User: The target is the serine-protein kinase RsbW from Pseudonocardiaceae, possibly just one domain: MGEVDVDGTEVTVSEHEPSTASEKPLAGADVEVRIAAAPVHLSVLRAVAADLAMRADFTLDAISDLKMAVDEACSELISRSVPDADLVCRFSVEPDQIHFSAEAPTTSLTPPSRESFGWRVLTALTDAVNTWVVPGPGDSHVLRFDLVKKRSDAVAL

The starting design is a 72-residue minibinder: MYEITFRNYRFILDSDGDLTVYNDDDPDAEDEGPFFSSSDDPAENLEIAFRYVAFGWGYDPDDVDFDIRRIA

The two are predicted to dock like this:
């Protein structure tokens, strides 16, 4: 789609390159993307998710599920974000799975409940998911999602 | 049921997937959030949920020193 507005968005895509700092197996990032928290930019995140999953030899169903999960988690972040927020997303590619995390500044003091529709969508698409409100800079709060999708939903035959 | 203790915090994940964080330095500051995993190991699930919250708080995995114990 040629109408994606990315000129006002800072998209930072970096290779995972932890040179000297402590490594976090689940929180270490192979790719980090920073974009404006707006729905028009979700296609960038879906493209990154698809590329990483394809290169990691995920099944087509797992790739589709990961893209939909990223889309759902980030849509929830955007809807709860403060005005002019950035969405920071991290992908960590592991031998059998991808860990995706995303966060944005929020005015919400509590995360979405496990009874929400979005939560049920995420649990249907992923192998693990957590959402939480954490402290941000100053007196601000950050809404965060962490999710994992395994390479195969079923034994490939 | 298991409990993780980390600094002044206690983390408990119930069977419904509600993660509760108690702050021993501020008892009125109880927080809650949902967690799901396809794994059925309660200790593993609590540790995963804790690590996600702690990483969101800015702690490094190699600097996260916690205790885990069975409470029920």
């Amino acid at each position: 789609m040629g109408e994606v507005d990315v000129d006002g968005t800072e998209v930072t895509v970096s290779e995972h390159e932890p040179s000297t700092a402590s490594e976090k197996p689940l929180a270490g990032a192979d790719v980090e993307v920073r974009i404006a928290a707006a729905p028009v930019h979700l296609s960038v995140l879906r493209a990154v998710a698809a590329d990483l999953a394809m290169r990691a030899d995920f099944t087509l169903d797992a790739i589709s599920d990961l893209k939909m999960a990223v889309d759902e988690a980030c849509s929830e972040l955007i809807s709860r974000s403060v005005p002019d927020a950035d969405l920071v997303c991290r992908f960590s590619v592991e031998p059998d799975q991808i860990h995706f995390s995303a966060e944005a500044p929020t005015t919400s003091l509590t995360p979405p409940s496990r009874e929400s529709f979005g939560w049920r969508v995420l649990t249907a698409l992923t192998d693990a998911v957590n959402t939480w409100v954490v402290p941000g800079p100053g007196d601000s709060h950050v809404l965060r999602f962490d999710l994992v999708k395994k390479r195969s939903d079923a034994v490939a035959l | 049921m298991y409990e993780i203790t980390f600094r002044n915090y206690r983390f408990i994940l119930d069977s419904d997937g509600d993660l509760t964080v108690y702050n021993d330095d501020d008892p009125d500051a109880e927080d809650e959030g949902p967690f799901f995993s396809s794994s059925d190991d309660p200790a593993e699930n609590l540790e995963i949920a804790f690590r996600y919250v702690a990483f969101g708080w800015g702690y490094d995995p190699d600097d996260v020193d916690f205790d885990i114990r069975r409470i029920a």

Where do they meet?

Model: Every structure and binding outcome here is computed, not measured. The binder's fourth strand pairs with the target strand around Val129, placing binder Pro34 and Phe36 against target Trp119. Binder Leu19, Val21, Asp31 and Val53 gather around target Trp132, while binder Asp16 and Asp18 form salt bridges with target Arg114. This design is our initial reference.

User: P34D and F36H change the two binder residues resting on target Trp119. Is that design at least as good as the reference?

Model: No, it is predicted to fall short. No reliable pose emerges. Polar replacements may suit this hydrophobic patch poorly, but their effects cannot be separated.

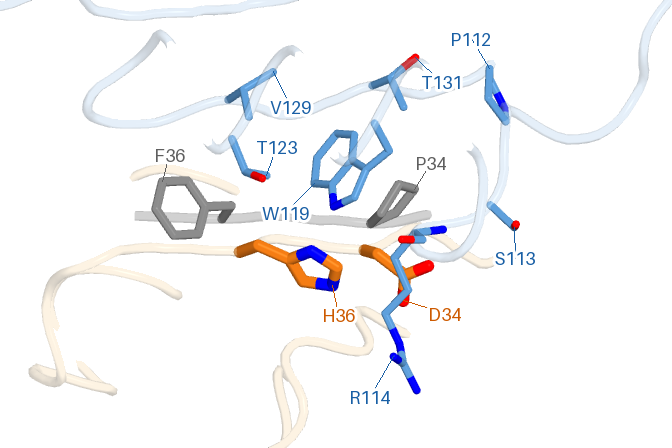
P34D and F36H overlaid on the reference pose near target Arg114, Trp119 and Val129, with old side chains gray, new ones orange and target residues blue. The close-ups each come from a single predicted structure, whose polar contacts are dashed; the description keeps to bonds found in a majority of the models.

User: Binder Asp31 lies against target Trp132. Is D31I positive, negative or null for affinity?

Model: Strongly negative, the prediction says. Isoleucine might seem a natural partner for tryptophan, but the binder cannot be placed with confidence, so no contacts explain the loss.

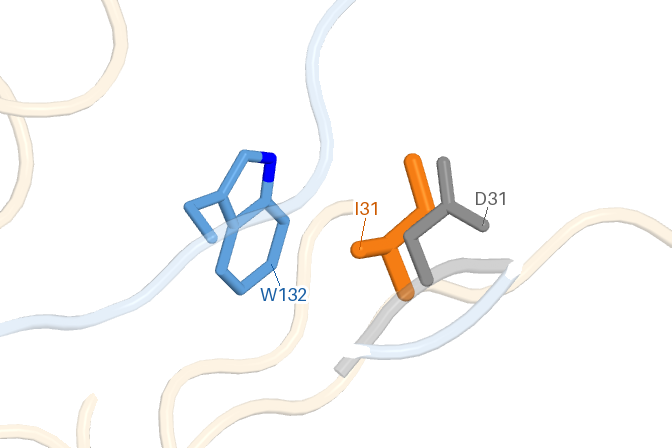
D31I overlaid on the reference pose beside target Trp132.

User: Tyr52, on the binder's helix, contacts target Asn130 and Asp146. After Y52M, is binding more or less avid?

Model: Far more avid, as modelled, and this becomes the reference. The binder shifts, and Met52 reaches target Ala128, Val129, Leu147 and Val148 as well as both earlier partners. Binder Phe55 gains contacts with target Arg90 and Phe91. A slimmer, nonpolar side chain probably lets the helix settle better against the target's sheet.

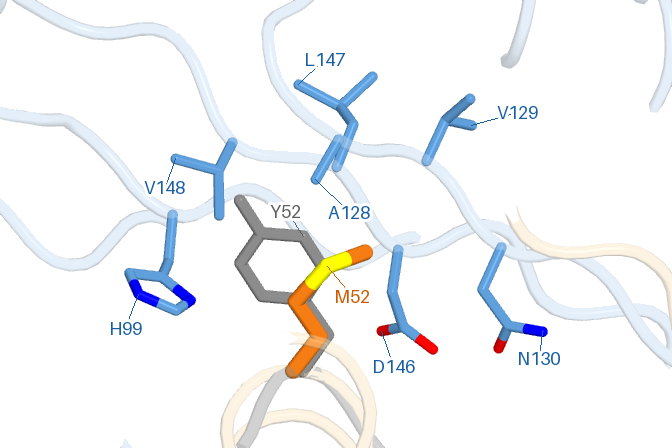
Y52M near target Ala128, Asn130, Asp146 and Val148, with the old binder overlaid on the new pose.

User: Binder Phe55 now covers a target patch including Arg90, Phe91, Ser92 and His99. Does F55R at least match the reference?

Model: No, predicted binding is weaker. In a shifted pose, Arg55 hydrogen-bonds to target Ser92 and His99 and forms a salt bridge with Glu94. These apparently fail to repay the ring's lost packing.

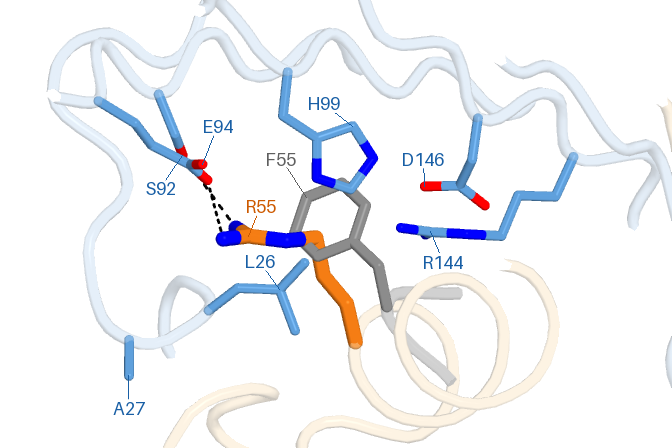
F55R near target Leu26, Ser92, Glu94 and His99.

User: How does that same F55R rate together with D63T, at a binder loop position with no stable target contact?

Model: Negative for predicted affinity. Arg55 again pairs with target Glu94, while Thr63 only grazes target Lys24. The loop mutation does not seem to compensate for replacing the ring.

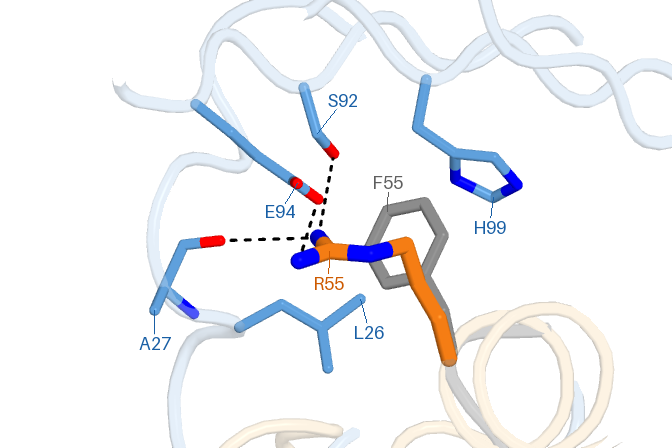
F55R near target Ser92, Glu94 and His99, with the old binder overlaid on the new pose.

User: Binder Leu19 leans on target Trp132, while Asp63 has no regular partner. Does L19T with D63H bind more or less avidly?

Model: Much less avidly, by prediction. Neither new residue holds a target contact, the pose moves, and binder Asp18 loses its salt bridge to target Arg114. Threonine may be too short to reach the tryptophan, though His63 could contribute.

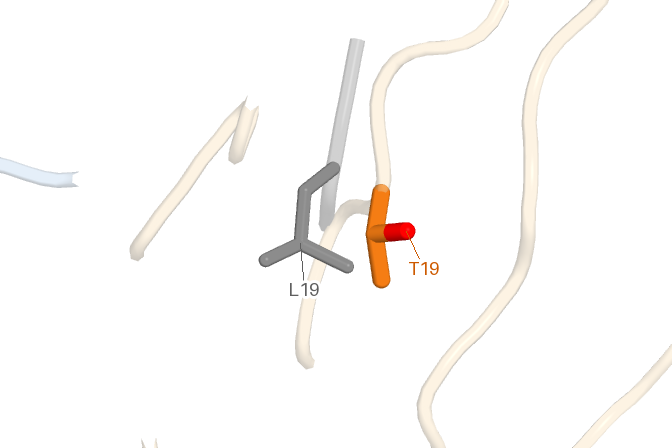
L19T, with the old binder overlaid on the new pose and no target residue near enough to draw.

User: Binder Phe35 only brushes target Trp119, Ala128, Val129 and Asn130. Does F35N hold up against the reference?

Model: No, it is predicted to fall far short, with no dependable pose. Such light contacts do not explain this; perhaps the ring supports the binder's own pairing strand.

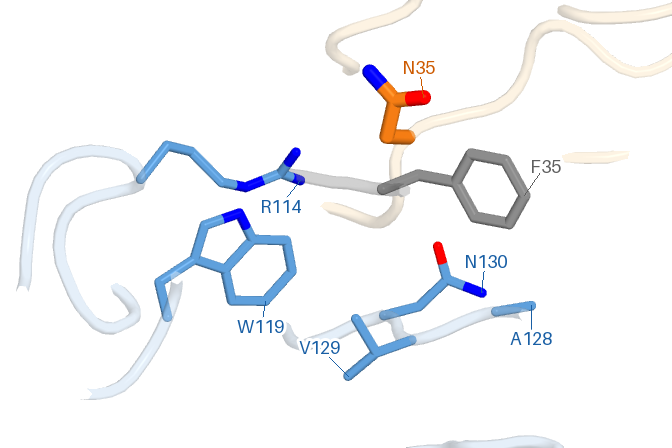
F35N near target Trp119, Ala128, Val129 and Asn130.

User: On that strand, binder Gly33 skims target Pro111, Asn130, Thr131 and Trp132. How would you rate G33L?

Model: Strongly negative for computed affinity. Leu33 rests against the last three, but binder Leu19 loses target Trp132, and binder Pro34 loses its backbone hydrogen bond to target Asn130. The added bulk probably crowds its neighbours.

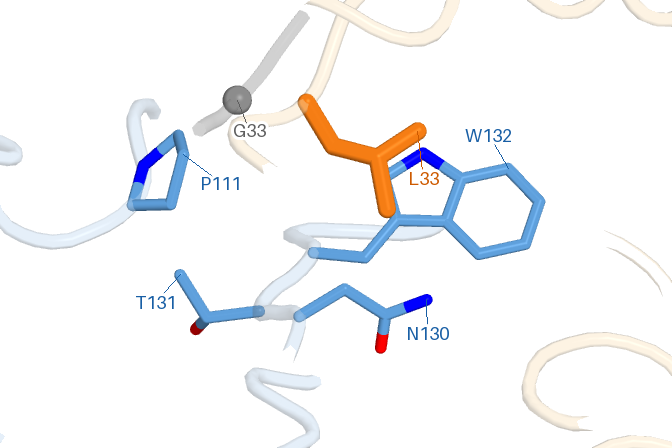
G33L near target Pro111, Asn130, Thr131 and Trp132.

User: L19K replaces the leucine against target Trp132, and D63T changes the unengaged loop position. Is binding tighter or looser?

Model: Much looser, as modelled. Lys19 hydrogen-bonds to target Asn130 and the Thr131 backbone instead of covering the tryptophan, and the binder shifts. Trading hydrophobic packing for a charge at the interface may be costly, although this design does not isolate it.

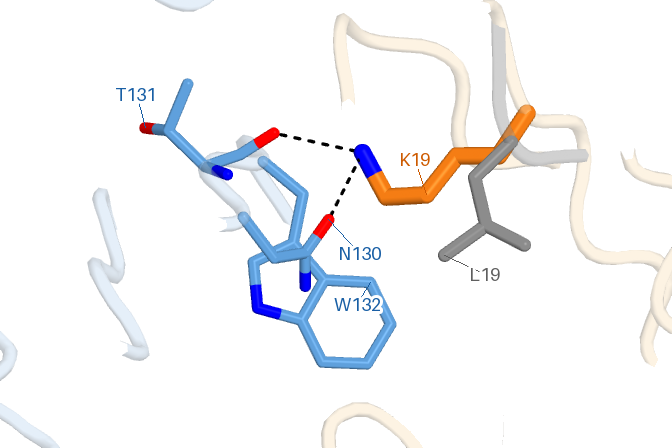
L19K near target Asn130, Thr131 and Trp132.

User: Binder Val53 contacts target Trp132, and binder Gly58 grazes target Arg90. Does V53P with G58D meet the reference's standard?

Model: No, it misses by a wide predicted margin. The pose changes, Pro53 meets target His99 instead, and Asp58 finds no lasting partner. Binder Pro34 loses backbone hydrogen bonds to the target. Proline may distort the helix, or the loop may need glycine's flexibility.

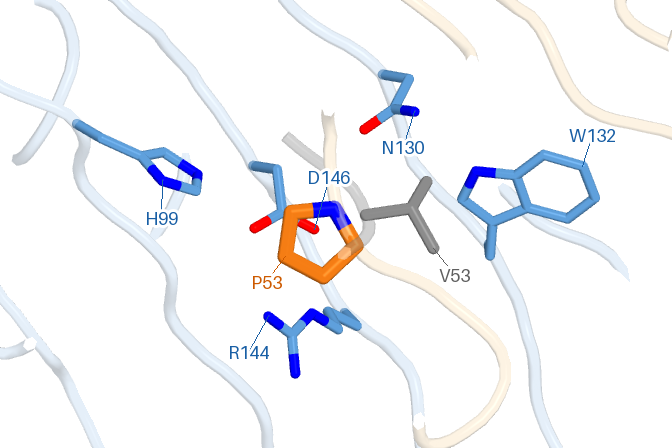
V53P near target His99, Asn130 and Trp132.

User: Binder Asp65 sits in a loop without consistent target contact. Is D65N positive, negative or null?

Model: Negative, by prediction. Asn65 is equally unengaged. Binder Phe55 loses its backbone hydrogen bond to target Arg90, but the contacts do not show why.

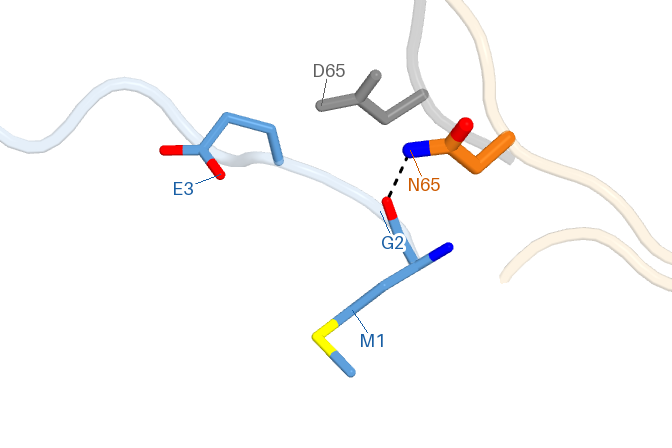
D65N with target Met1, Gly2 and Glu3.

User: L19Y changes the leucine on target Trp132, and E32D shortens a side chain brushing target Pro111 and Trp132. More avid or less?

Model: Far less avid, as computed. Both new residues merely skim the tryptophan, and binder Pro34 loses its hydrogen bond to target Asn130. Tyrosine may fit less snugly than leucine, but either mutation could be responsible.

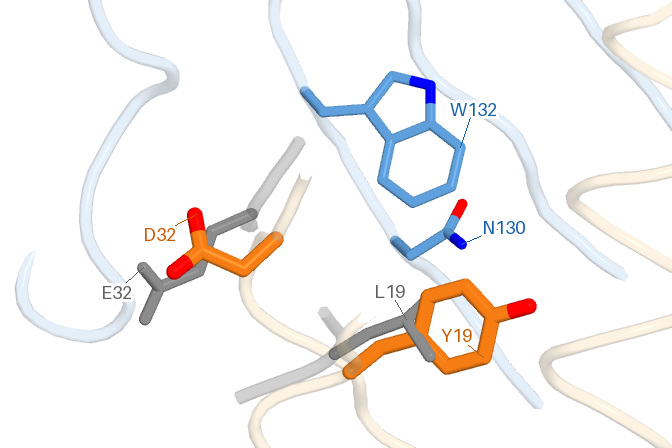
L19Y and E32D near target Asn130 and Trp132.

User: Binder Asp18 pairs with target Arg114, and binder Ser37 lightly touches target Asp127 and Ala128. Does D18Y with S37W clear the bar?

Model: No, expected binding is far weaker. The salt bridge disappears, and Trp37 still makes only glancing contact. The binder shifts, and its Leu19, Val21 and Asp31 all lose target Trp132. Lost charge pairing, added bulk or both may dislodge it.

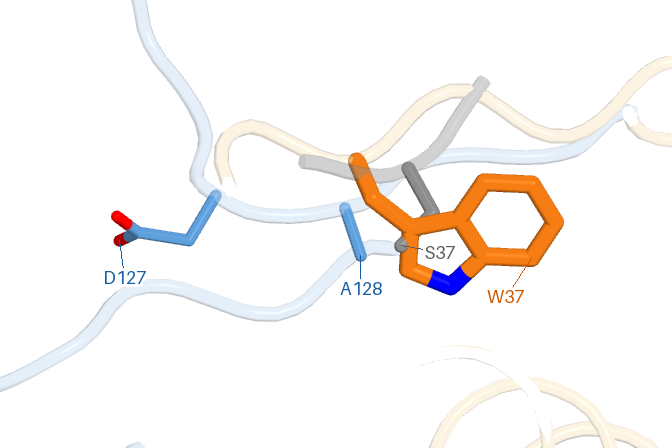
S37W beside target Asp127 and Ala128.

User: Binder loop residue Tyr59 just reaches target Ala27 and Gly28. How does Y59L rate?

Model: Negative for modelled affinity. Leu59 grazes only Ala27, while binder Phe55 loses target Phe91 and Phe100, and binder Pro61 loses target His99. The tyrosine may help position these neighbours.

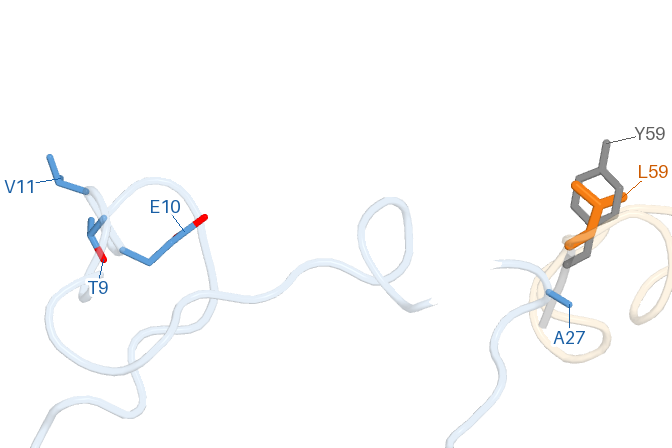
Y59L near target Thr9, Val11 and Ala27.

User: D65F replaces the loop aspartate that lacks a steady target partner. Does the binder hold on more or less avidly?

Model: Less avidly, the prediction suggests. Phe65 finds no partner either, the pose shifts, and binder Phe55 loses target Arg90 and Phe91. Since asparagine also fares worse, the negative charge may help indirectly.

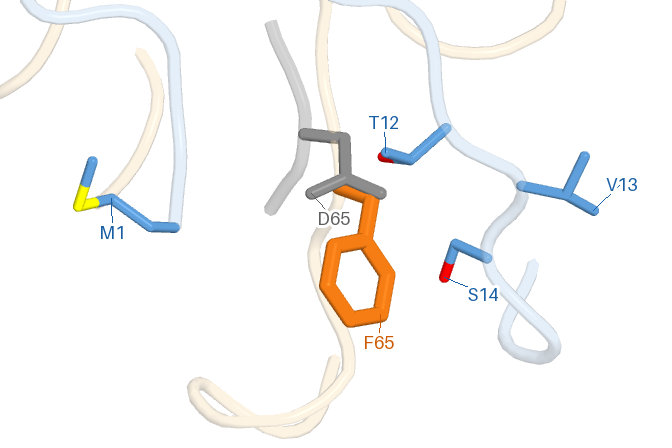
D65F with target Met1, Thr12, Val13 and Ser14.

User: M52V and F55H change the binder's methionine against target Asn130 and Val148 and its ring against target Arg90 and His99. Is this design at least the reference's equal?

Model: Yes, it is predicted to surpass it, and becomes the reference. In a shifted pose, Val52 contacts target His99 and Asp146, while His55 lies against target His99 and hydrogen-bonds to it and Ser92. Binder Phe35 and Ser37 gain packing along the target strand. Histidine may combine ring packing with polar bonding, but neither mutation can be credited alone.

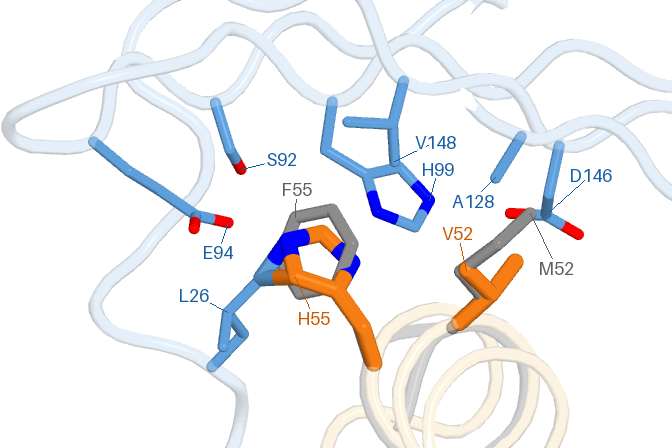
M52V and F55H near target Ser92, His99 and Asp146, with the old binder overlaid on the new pose.

User: H55R replaces that partner of target Ser92 and His99, and D62Y alters a loop residue without stable target contact. Positive, negative or null?

Model: Strongly negative, as predicted. Arg55 forms a salt bridge with target Glu94 but lacks histidine's hydrogen bonds, and binder Val52 loses target His99. Tyr62 only brushes target Glu94 and Gln97. Arginine again seems a poorer fit than a ring, though D62Y may share the blame.

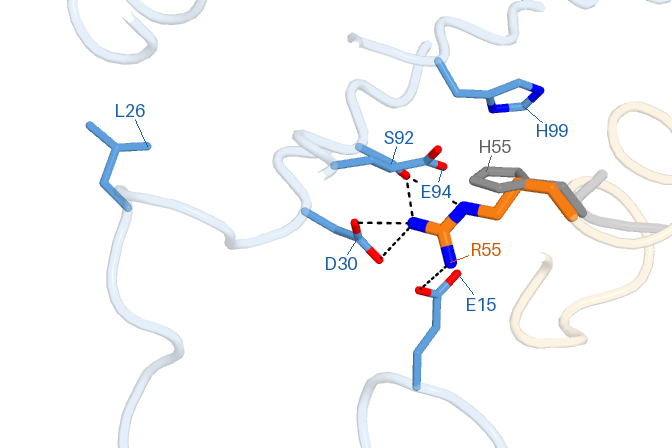
H55R near target Ser92, Glu94 and His99.

User: Which design comes out best overall?

Model: The one carrying Y52V and F55H relative to the start. It has a confidently modelled interface and far better predicted binding than the starting design: MYEITFRNYRFILDSDGDLTVYNDDDPDAEDEGPFFSSSDDPAENLEIAFRVVAHGWGYDPDDVDFDIRRIA

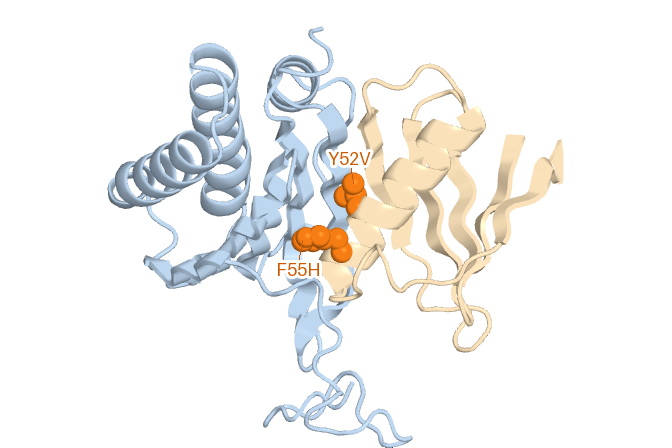
The whole final complex, with the target pale blue, the binder pale orange, and binder Val52 and His55 as orange spheres.

User: What does this target want from a binder?

Model: The predictions favor a strand paired with the target's backbone, through binder Pro34, Phe36 and Ser38 bonding to target Thr131, Val129 and Asp127. Along that binder strand, they prefer tiny Gly33 and hydrophobic side chains at 34 to 36. They also favor keeping binder Leu19, Val21, Asp31 and Val53 around target Trp132, and binder Asp18 opposite target Arg114, although several of these preferences rest on paired mutations, and Val21 on contacts alone.

On the binder's helix, they favor a nonpolar residue smaller than tyrosine at 52 and a ring at 55, best of all valine with histidine facing target His99. They disfavor arginine at 55, bulk at 33, and replacing binder Tyr59 or Asp65, despite how little those two touch the target. A new salt bridge or hydrogen bond does not necessarily repay the packing it displaces.